# Changing a nanobody against a bacterial DjlA N-terminal domain-containing protein

The target is a bacterial co-chaperone DjlA N-terminal domain-containing protein.

Target sequence: MSELSKSAVQLNTMIKTAIHDEKITPWEREQIMMLADEDGIIDSHEKALLGQLQDMIQSGAIKLMKE

Starting nanobody, numbered sequentially along the chain: QVQLVESGGGPVEAGGSLRLSCAASGRTDSIISMAWFRQAPGKEREFLSVLVWNVGRASIADSVKGRFTMSRDPAKITVYLQMNGLKPEDTAVYYCAAQRVGRHAGKPDPGSYDDWGQGTQVTVSS

Backbone model:
């Protein structure tokens, strides 16, 4: 039960933090994409958040920081 | 919150190999990634590698790519650093570090890691 939600909780938290702070590092983006690629852990809510993140990066609302 | 214990360091001849271990305990369910750093006397900590825990995928610093590899054993909640072709320049204290959720992380930035081990000495003789 709780193990099924560990990666989902991490994914949600990382996306929401990037949206809130309006910035993300390349490594954080890579971690988010790795977590999203895990089989069976991403639902419709997480897909919507991930889409929002990508849209905000493309529009410049979230700054992609340099490492 | 997360305790990290490194082991496997020691003296080794140039050209030799060592495998370092870092066992994690405590609130290990909060770990996003685990990393290896090293610090030689008088130098800043140097990033070596990082592994995303729930995925098991590692990234290795260019300076040691081809010689060092990182892996995990999820049953033991342990990460490893396999070091081959060791040189005297690899002499350093090697540190294990863990990143928890809620931080903006840069791979090489020690400030991105919340928990640190005590370090294990690697000494490479020529």
């Amino acid at each position: 039960m709780s193990e099924l939600s560990k990666s989902a909780v991490q994914l949600n938290t990382m996306i929401k933090t990037a949206i809130h702070d309006e910035k993300i590092t390349p490594w954080e983006r890579e971690q988010i994409m790795m977590l999203a690629d895990e089989d069976g852990i991403i639902d419709s809510h997480e897909k919507a958040l991930l889409g929002q993140l990508q849209d905000m990066i493309q529009s410049g609302a979230i700054k992609l920081m340099k490492e | 919150q997360v305790q990290l214990v490194e082991s496997g360091g020691g003296p080794v001849e140039a050209g030799g190999s060592l495998r370092l271990s870092c066992a994690a305990s405590g609130r290990t369910d909060s770990i996003i990634s685990m990393a290896w750093f090293r610090q030689a006397p008088g130098k800043e900590r140097e990033f070596l590698s990082v592994l995303v825990w729930n995925v098991g995928r590692a990234s290795i610093a260019d300076s040691v790519k081809g010689r060092f590899t990182m892996s995990r054993d999820p049953a033991k909640i342990t990460v490893y650093l396999q070091m081959n072709g060791l040189k005297p320049e690899d002499t350093a204290v090697y540190y294990c570090a863990a990143q928890r959720v809620g931080r903006h992380a840069g791979k090489p930035d020690p400030g991105s890691y919340d928990d640190w081990g005590q370090g294990t000495q690697v000494t490479v003789s020529s």

All structures and binding outcomes here are predicted, and none is measured.

## V55S

The first candidate replaces the nanobody's V55, in CDR2, with a small polar serine. The starting design has no reliable pose, so the valine has no assignable contacts. The change is computed to be unfavorable, and the pose remains uncertain.

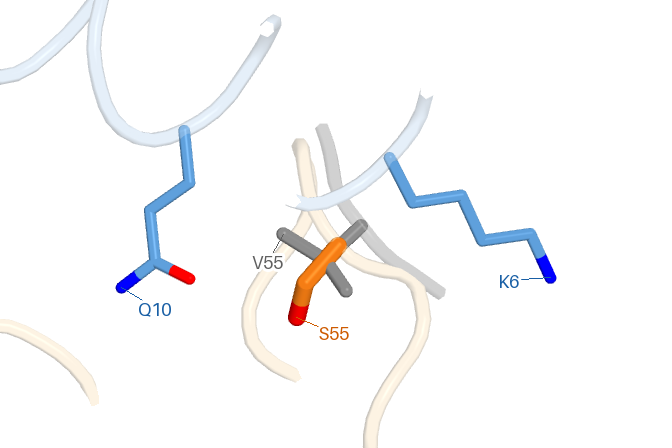
V55S near target K6 and Q10, with the old side chain gray, the new one orange and target residues blue, as in the other close-ups. Each close-up shows one of several predicted models, with close polar atoms joined by dashes; the description keeps to bonds found in a majority of the models.

## I31N

In CDR1, I31, also without known partners, becomes asparagine. This candidate is inferior by the score, and it offers no dependable interface to explain why.

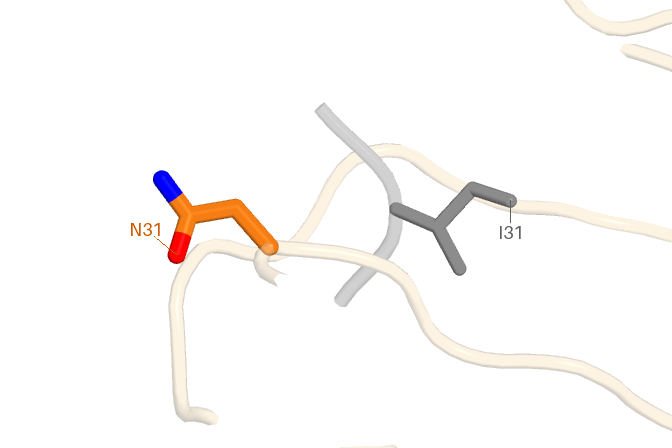
I31N, with no target residue close enough to draw.

## S33D

Aspartate puts a negative charge in place of CDR1's S33, whose contacts are undefined. The result is computed to be unfavorable, with the nanobody still unsettled on the target.

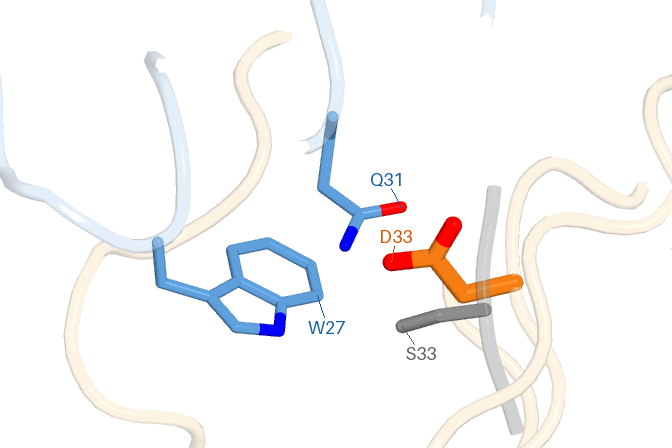
S33D with target W27 and Q31.

## I32T

Threonine keeps the branching of I32, another unplaced CDR1 residue, and adds a hydroxyl. By the score it is inferior, and no convincing pose emerges.

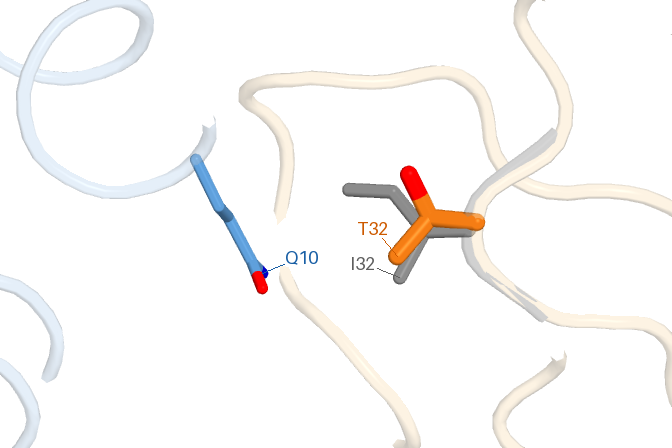
I32T near target Q10.

## V55Y

V55, still without defined contacts, now becomes a large aromatic. The change is computed to be unfavorable. Neither serine nor tyrosine here settles the pose, so the starting design remains the running best.

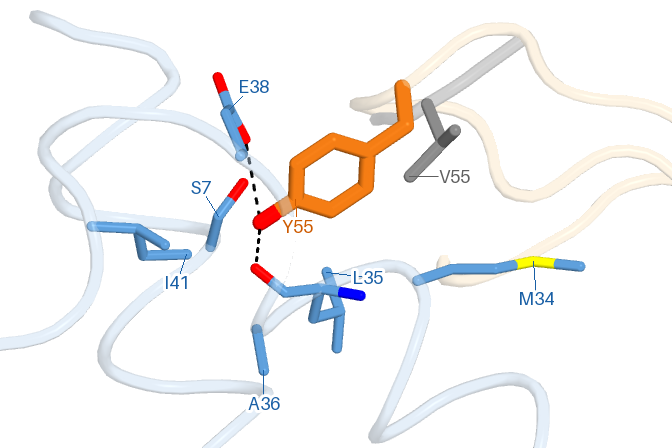
V55Y among target S7, M34, L35 and E38.

## G106Y

In CDR3, G106, which has no side chain or established contacts, becomes tyrosine. This candidate is far superior by the score and becomes the running best.

A credible pose appears, with Y106 lying against target T25, K66 and E67 and hydrogen bonding to the K66 backbone. The ring probably provides an anchor, and replacing glycine may also restrain the loop.

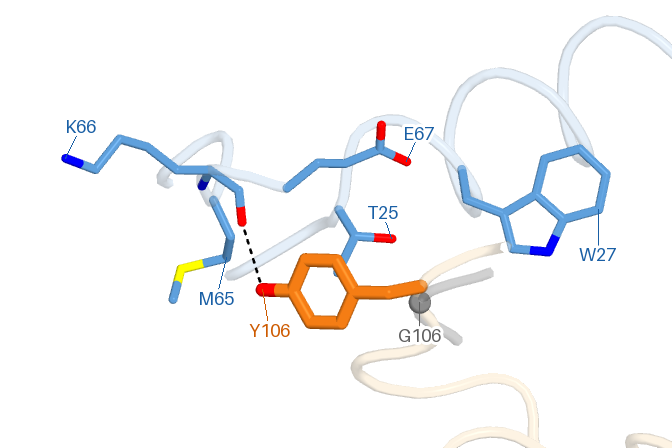
G106Y with target T25, K66 and E67.

## S33G, A105P and Y106R

Three nanobody residues change together. S33 grazes target Q31, A105 rests on E28 and makes backbone hydrogen bonds to T25 and E28, and Y106 holds its newly found site. The combination is computed to be unfavorable and is dropped.

The pose shifts. R106 forms salt bridges with target D21 and E28, and CDR1 gains contacts with K6, but G33 has no steady partner and P105 only brushes W27 and E28. Nanobody I31 loses its bond to target Q10, and V52 leaves W27. Proline's lack of a backbone NH could matter, although no single change can be blamed.

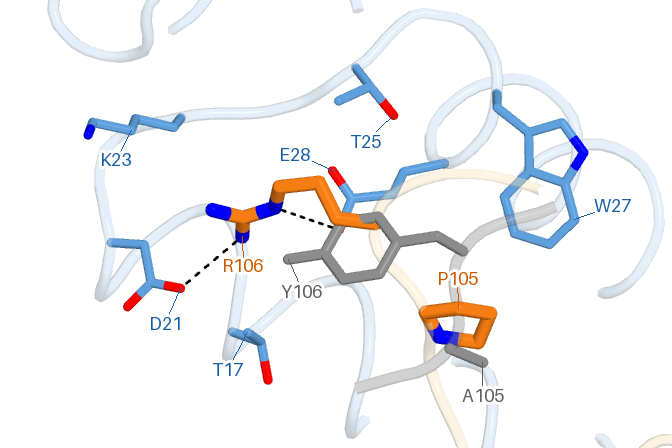
Y106R and A105P near target D21, T25, W27 and E28.

## N54Y

CDR2's N54, which sits against target K6 and S7 and hydrogen bonds to Q10, becomes tyrosine. The change is computed to be favorable and joins the running best.

Y54 gives up that bond but spreads across E3, K6, S7 and Q10 on the target's first helix. Nanobody D29 also reaches target K6, and I32 reaches M14. Broad coverage of this helix seems worth more than one polar bond.

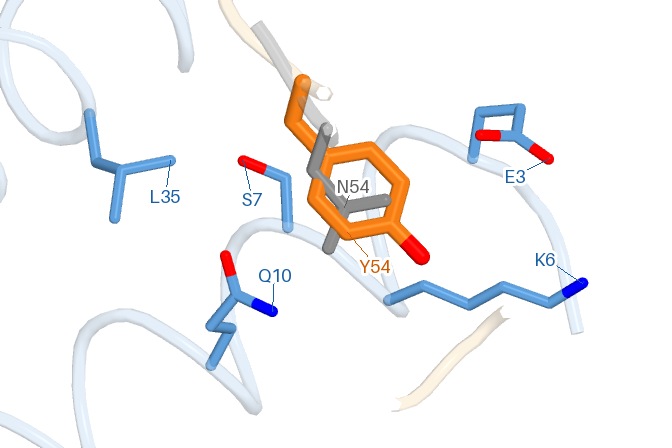
N54Y with target E3, K6, S7 and Q10.

## I32V, H104R and P108H

Nanobody I32 touches target Q10 and M14, H104 touches M65 and makes a backbone hydrogen bond to E28, and P108 has no consistent partner. With all three replaced, the candidate is superior by the score, and the set is carried forward.

V32 keeps the same partners, and H108 stays free. R104 forms salt bridges with target D21 and E28 and lies along K23 and T25. Meanwhile, nanobody R103 loses its bridge to D21, A105 its packing on E28, and Y106 its bond to K66. An arginine spanning two carboxylates is a plausible source of the gain, but it is not tested alone.

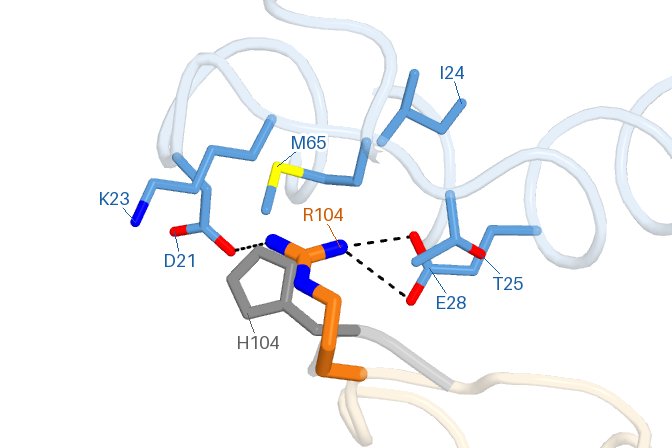
H104R with target D21, K23, T25 and E28.

## Y54D, R104H and K107I

These changes replace Y54 on the target's first helix, R104 at the acidic pair, and K107, which leans on target W27. The outcome is computed to be strongly unfavorable, and no trustworthy pose survives. Three contact sites are altered at once, so their shares cannot be separated.

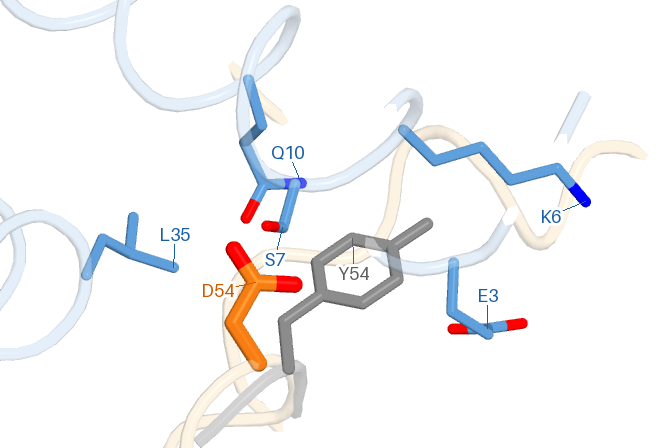
Y54D laid onto the earlier pose, near target E3, K6, S7 and Q10.

## R57L

CDR2's R57, which rests against target M34, becomes leucine. The score rates this candidate inferior. L57 makes no lasting contact, suggesting that arginine's reach matters more here than a hydrophobic match to methionine.

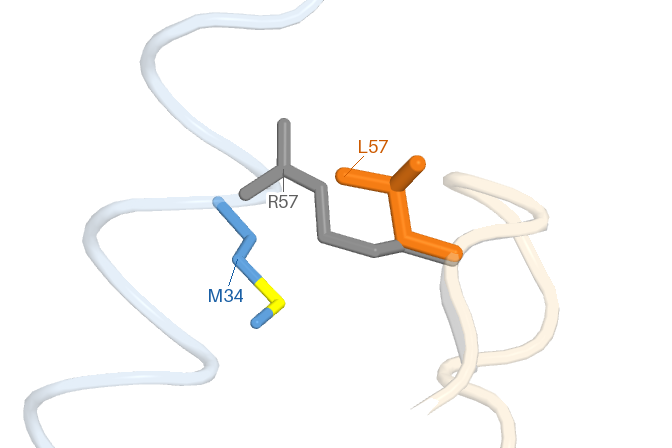
R57L beside target M34.

## V55K, Q99T and K107V

In the running best, V55 nestles against target M34, L35 and E38, Q99 hydrogen bonds to Q31, and K107 touches W27. Changing all three gives a candidate far inferior by the score, with no reliable pose. Lysine may suit the partly hydrophobic patch poorly, and the shorter residues may miss their partners, but these effects are not isolated.

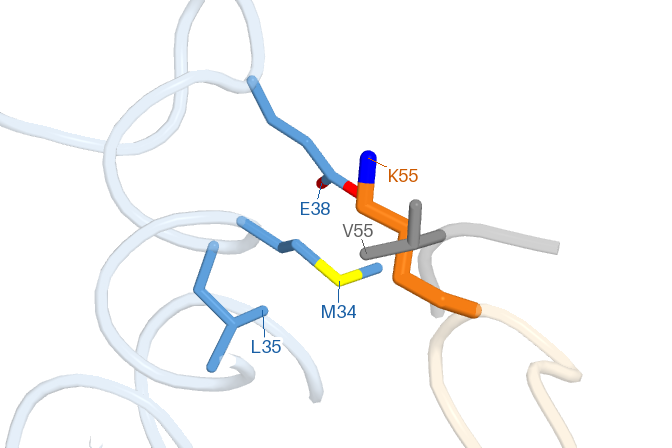
V55K with target M34, L35 and E38.

## Y106F

Phenylalanine removes the hydroxyl from Y106, which now contacts target T25 and E67. The change is computed to be about neutral, and tyrosine stays. F106 lies against T25, M65, K66 and E67, so the ring appears sufficient.

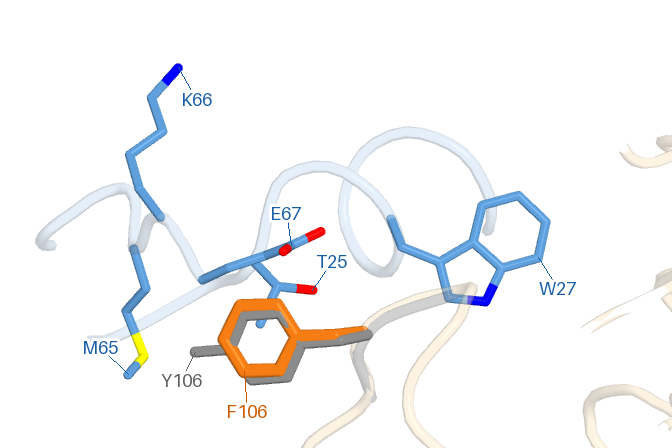
Y106F with target T25, M65, K66 and E67.

## V50I

CDR2's V50, packed against target W27, grows by one carbon. The change is computed to be strongly unfavorable.

I50 still touches W27, but nanobody Q99 switches its hydrogen bond from target Q31 to W27. In CDR1, I31 loses its bond to target Q10 and V32 leaves M14. The fit around the tryptophan is probably tight enough that extra bulk disturbs distant contacts.

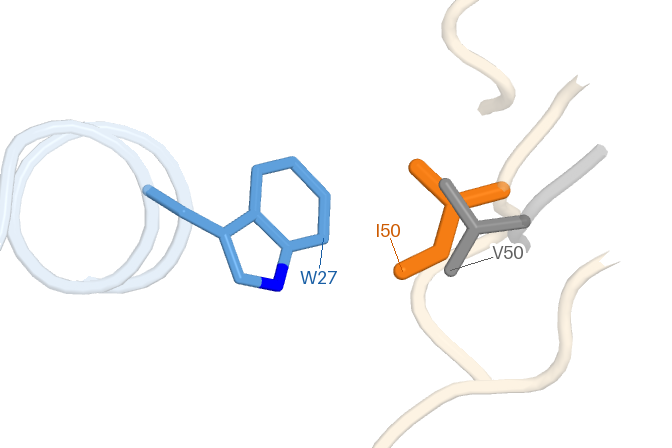
V50I against target W27.

## Y54E, R104G and K107D

This candidate puts acids in place of Y54 on the first helix and K107 at target W27, and removes the R104 side chain that bridges D21 and E28. It is far inferior by the score and has no dependable pose. Lost packing and a more negative surface facing an acidic target could both contribute.

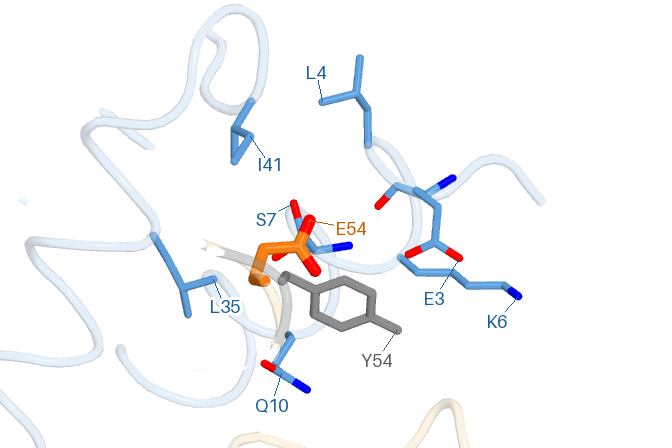
Y54E laid onto the earlier pose, near target E3, K6, S7 and Q10.

## K107D

Here the only change is to K107, the CDR3 neighbor of target W27. It is computed to be strongly unfavorable and is enough to leave the pose undetermined.

Lysine's long chain can lie against an indole ring, whereas aspartate is short and may be repelled by nearby target E30. The earlier isoleucine and valine candidates also lose the pose, though their other changes prevent separating length from charge.

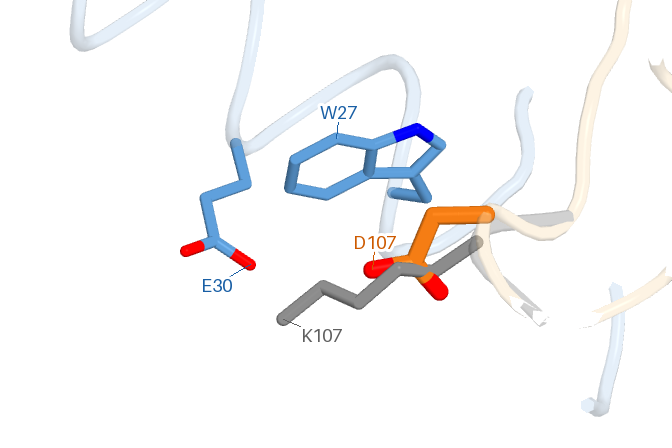
K107D laid onto the earlier pose, near target W27 and E30.

## Y54P

Proline replaces the Y54 ring that covers target E3, K6, S7 and Q10. By the score, the candidate is inferior.

P54 reaches only S7 and L35, and nanobody V32 loses target M14. New hydrogen bonds from Q99 to target W27 and from R104 to the K23 backbone do not compensate. Reduced coverage of the helix is a likely cause, as with asparagine.

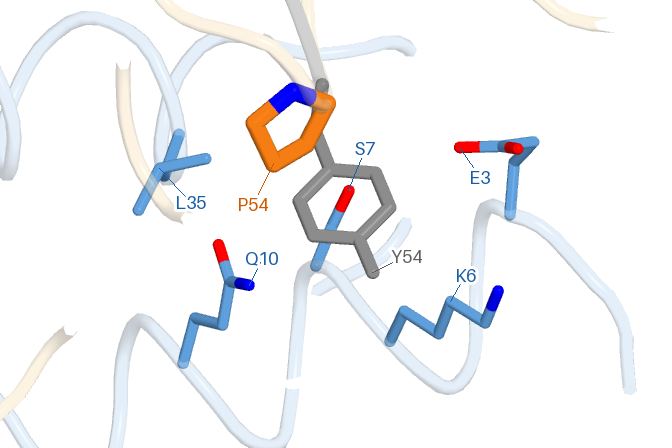
Y54P with target E3, K6, S7, Q10 and L35.

## Q99L, R104H and Y106G

Three CDR3 residues change: Q99, bonded to target Q31; R104, paired with D21 and E28; and Y106, against T25 and E67. Together they are computed to be strongly unfavorable, leaving no credible pose. The loop probably cannot spare its ring and these polar interactions all at once.

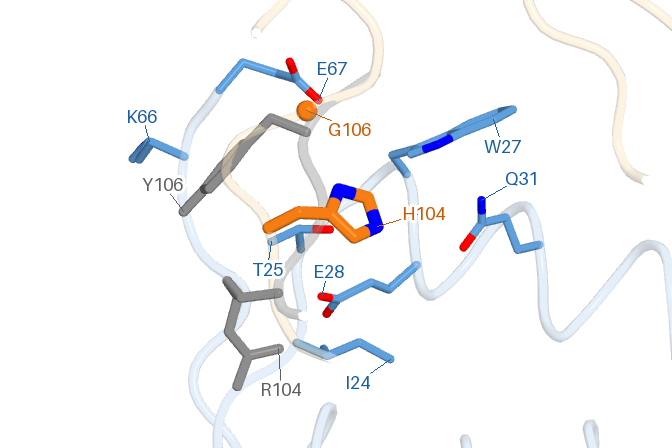
R104H and Y106G laid onto the earlier pose, near target T25, E28, K66 and E67.

## Y106G

Y106 alone returns to glycine, removing the ring from target T25 and E67. This candidate is far inferior by the score. G106 merely skims W27, and nanobody R104 loses its packing on T25. Even with the later gains in place, the ring appears to support this part of the interface.

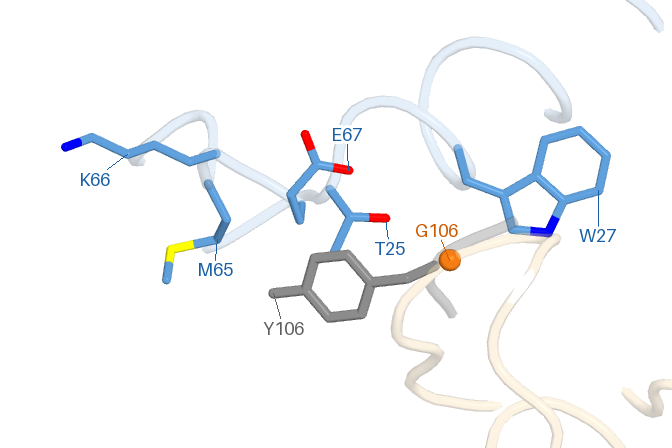
Y106G with target T25, W27, K66 and E67.

## The resulting design

The overall best carries I32V, N54Y, H104R, G106Y and P108H. It is far superior to the start by the score and has a confidently predicted interface.

Final sequence: QVQLVESGGGPVEAGGSLRLSCAASGRTDSIVSMAWFRQAPGKEREFLSVLVWYVGRASIADSVKGRFTMSRDPAKITVYLQMNGLKPEDTAVYYCAAQRVGRRAYKHDPGSYDDWGQGTQVTVSS

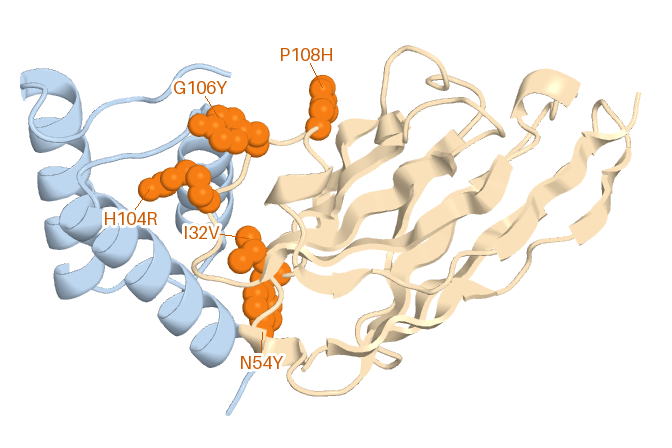
The final complex, with the target pale blue, the nanobody pale orange and the changed side chains as orange spheres.

## What this target wants from a binder

The predictions favor an aromatic ring at nanobody position 106, against target T25 and E67, with tyrosine and phenylalanine about equal. They also favor tyrosine at 54, across the target's first helix. Arginine at 104 suits the acidic D21 and E28 pair, although its benefit is seen only alongside other changes.

Target W27 is surrounded by nanobody V50, V52 and K107, and the models prefer the compact valine at 50 and the long lysine at 107. V55 and the far-reaching R57 cover target M34, while V32 meets M14 and V101 meets T13. Hydrogen bonds complete the modelled interface, from Q99 to target Q31, from I31 to Q10, and from A105 to T25 and E28, the last two nanobody residues bonding through the backbone.

The predictions argue most strongly against glycine at 106, extra bulk at 50 and aspartate at 107, and also against proline at 54 and leucine at 57.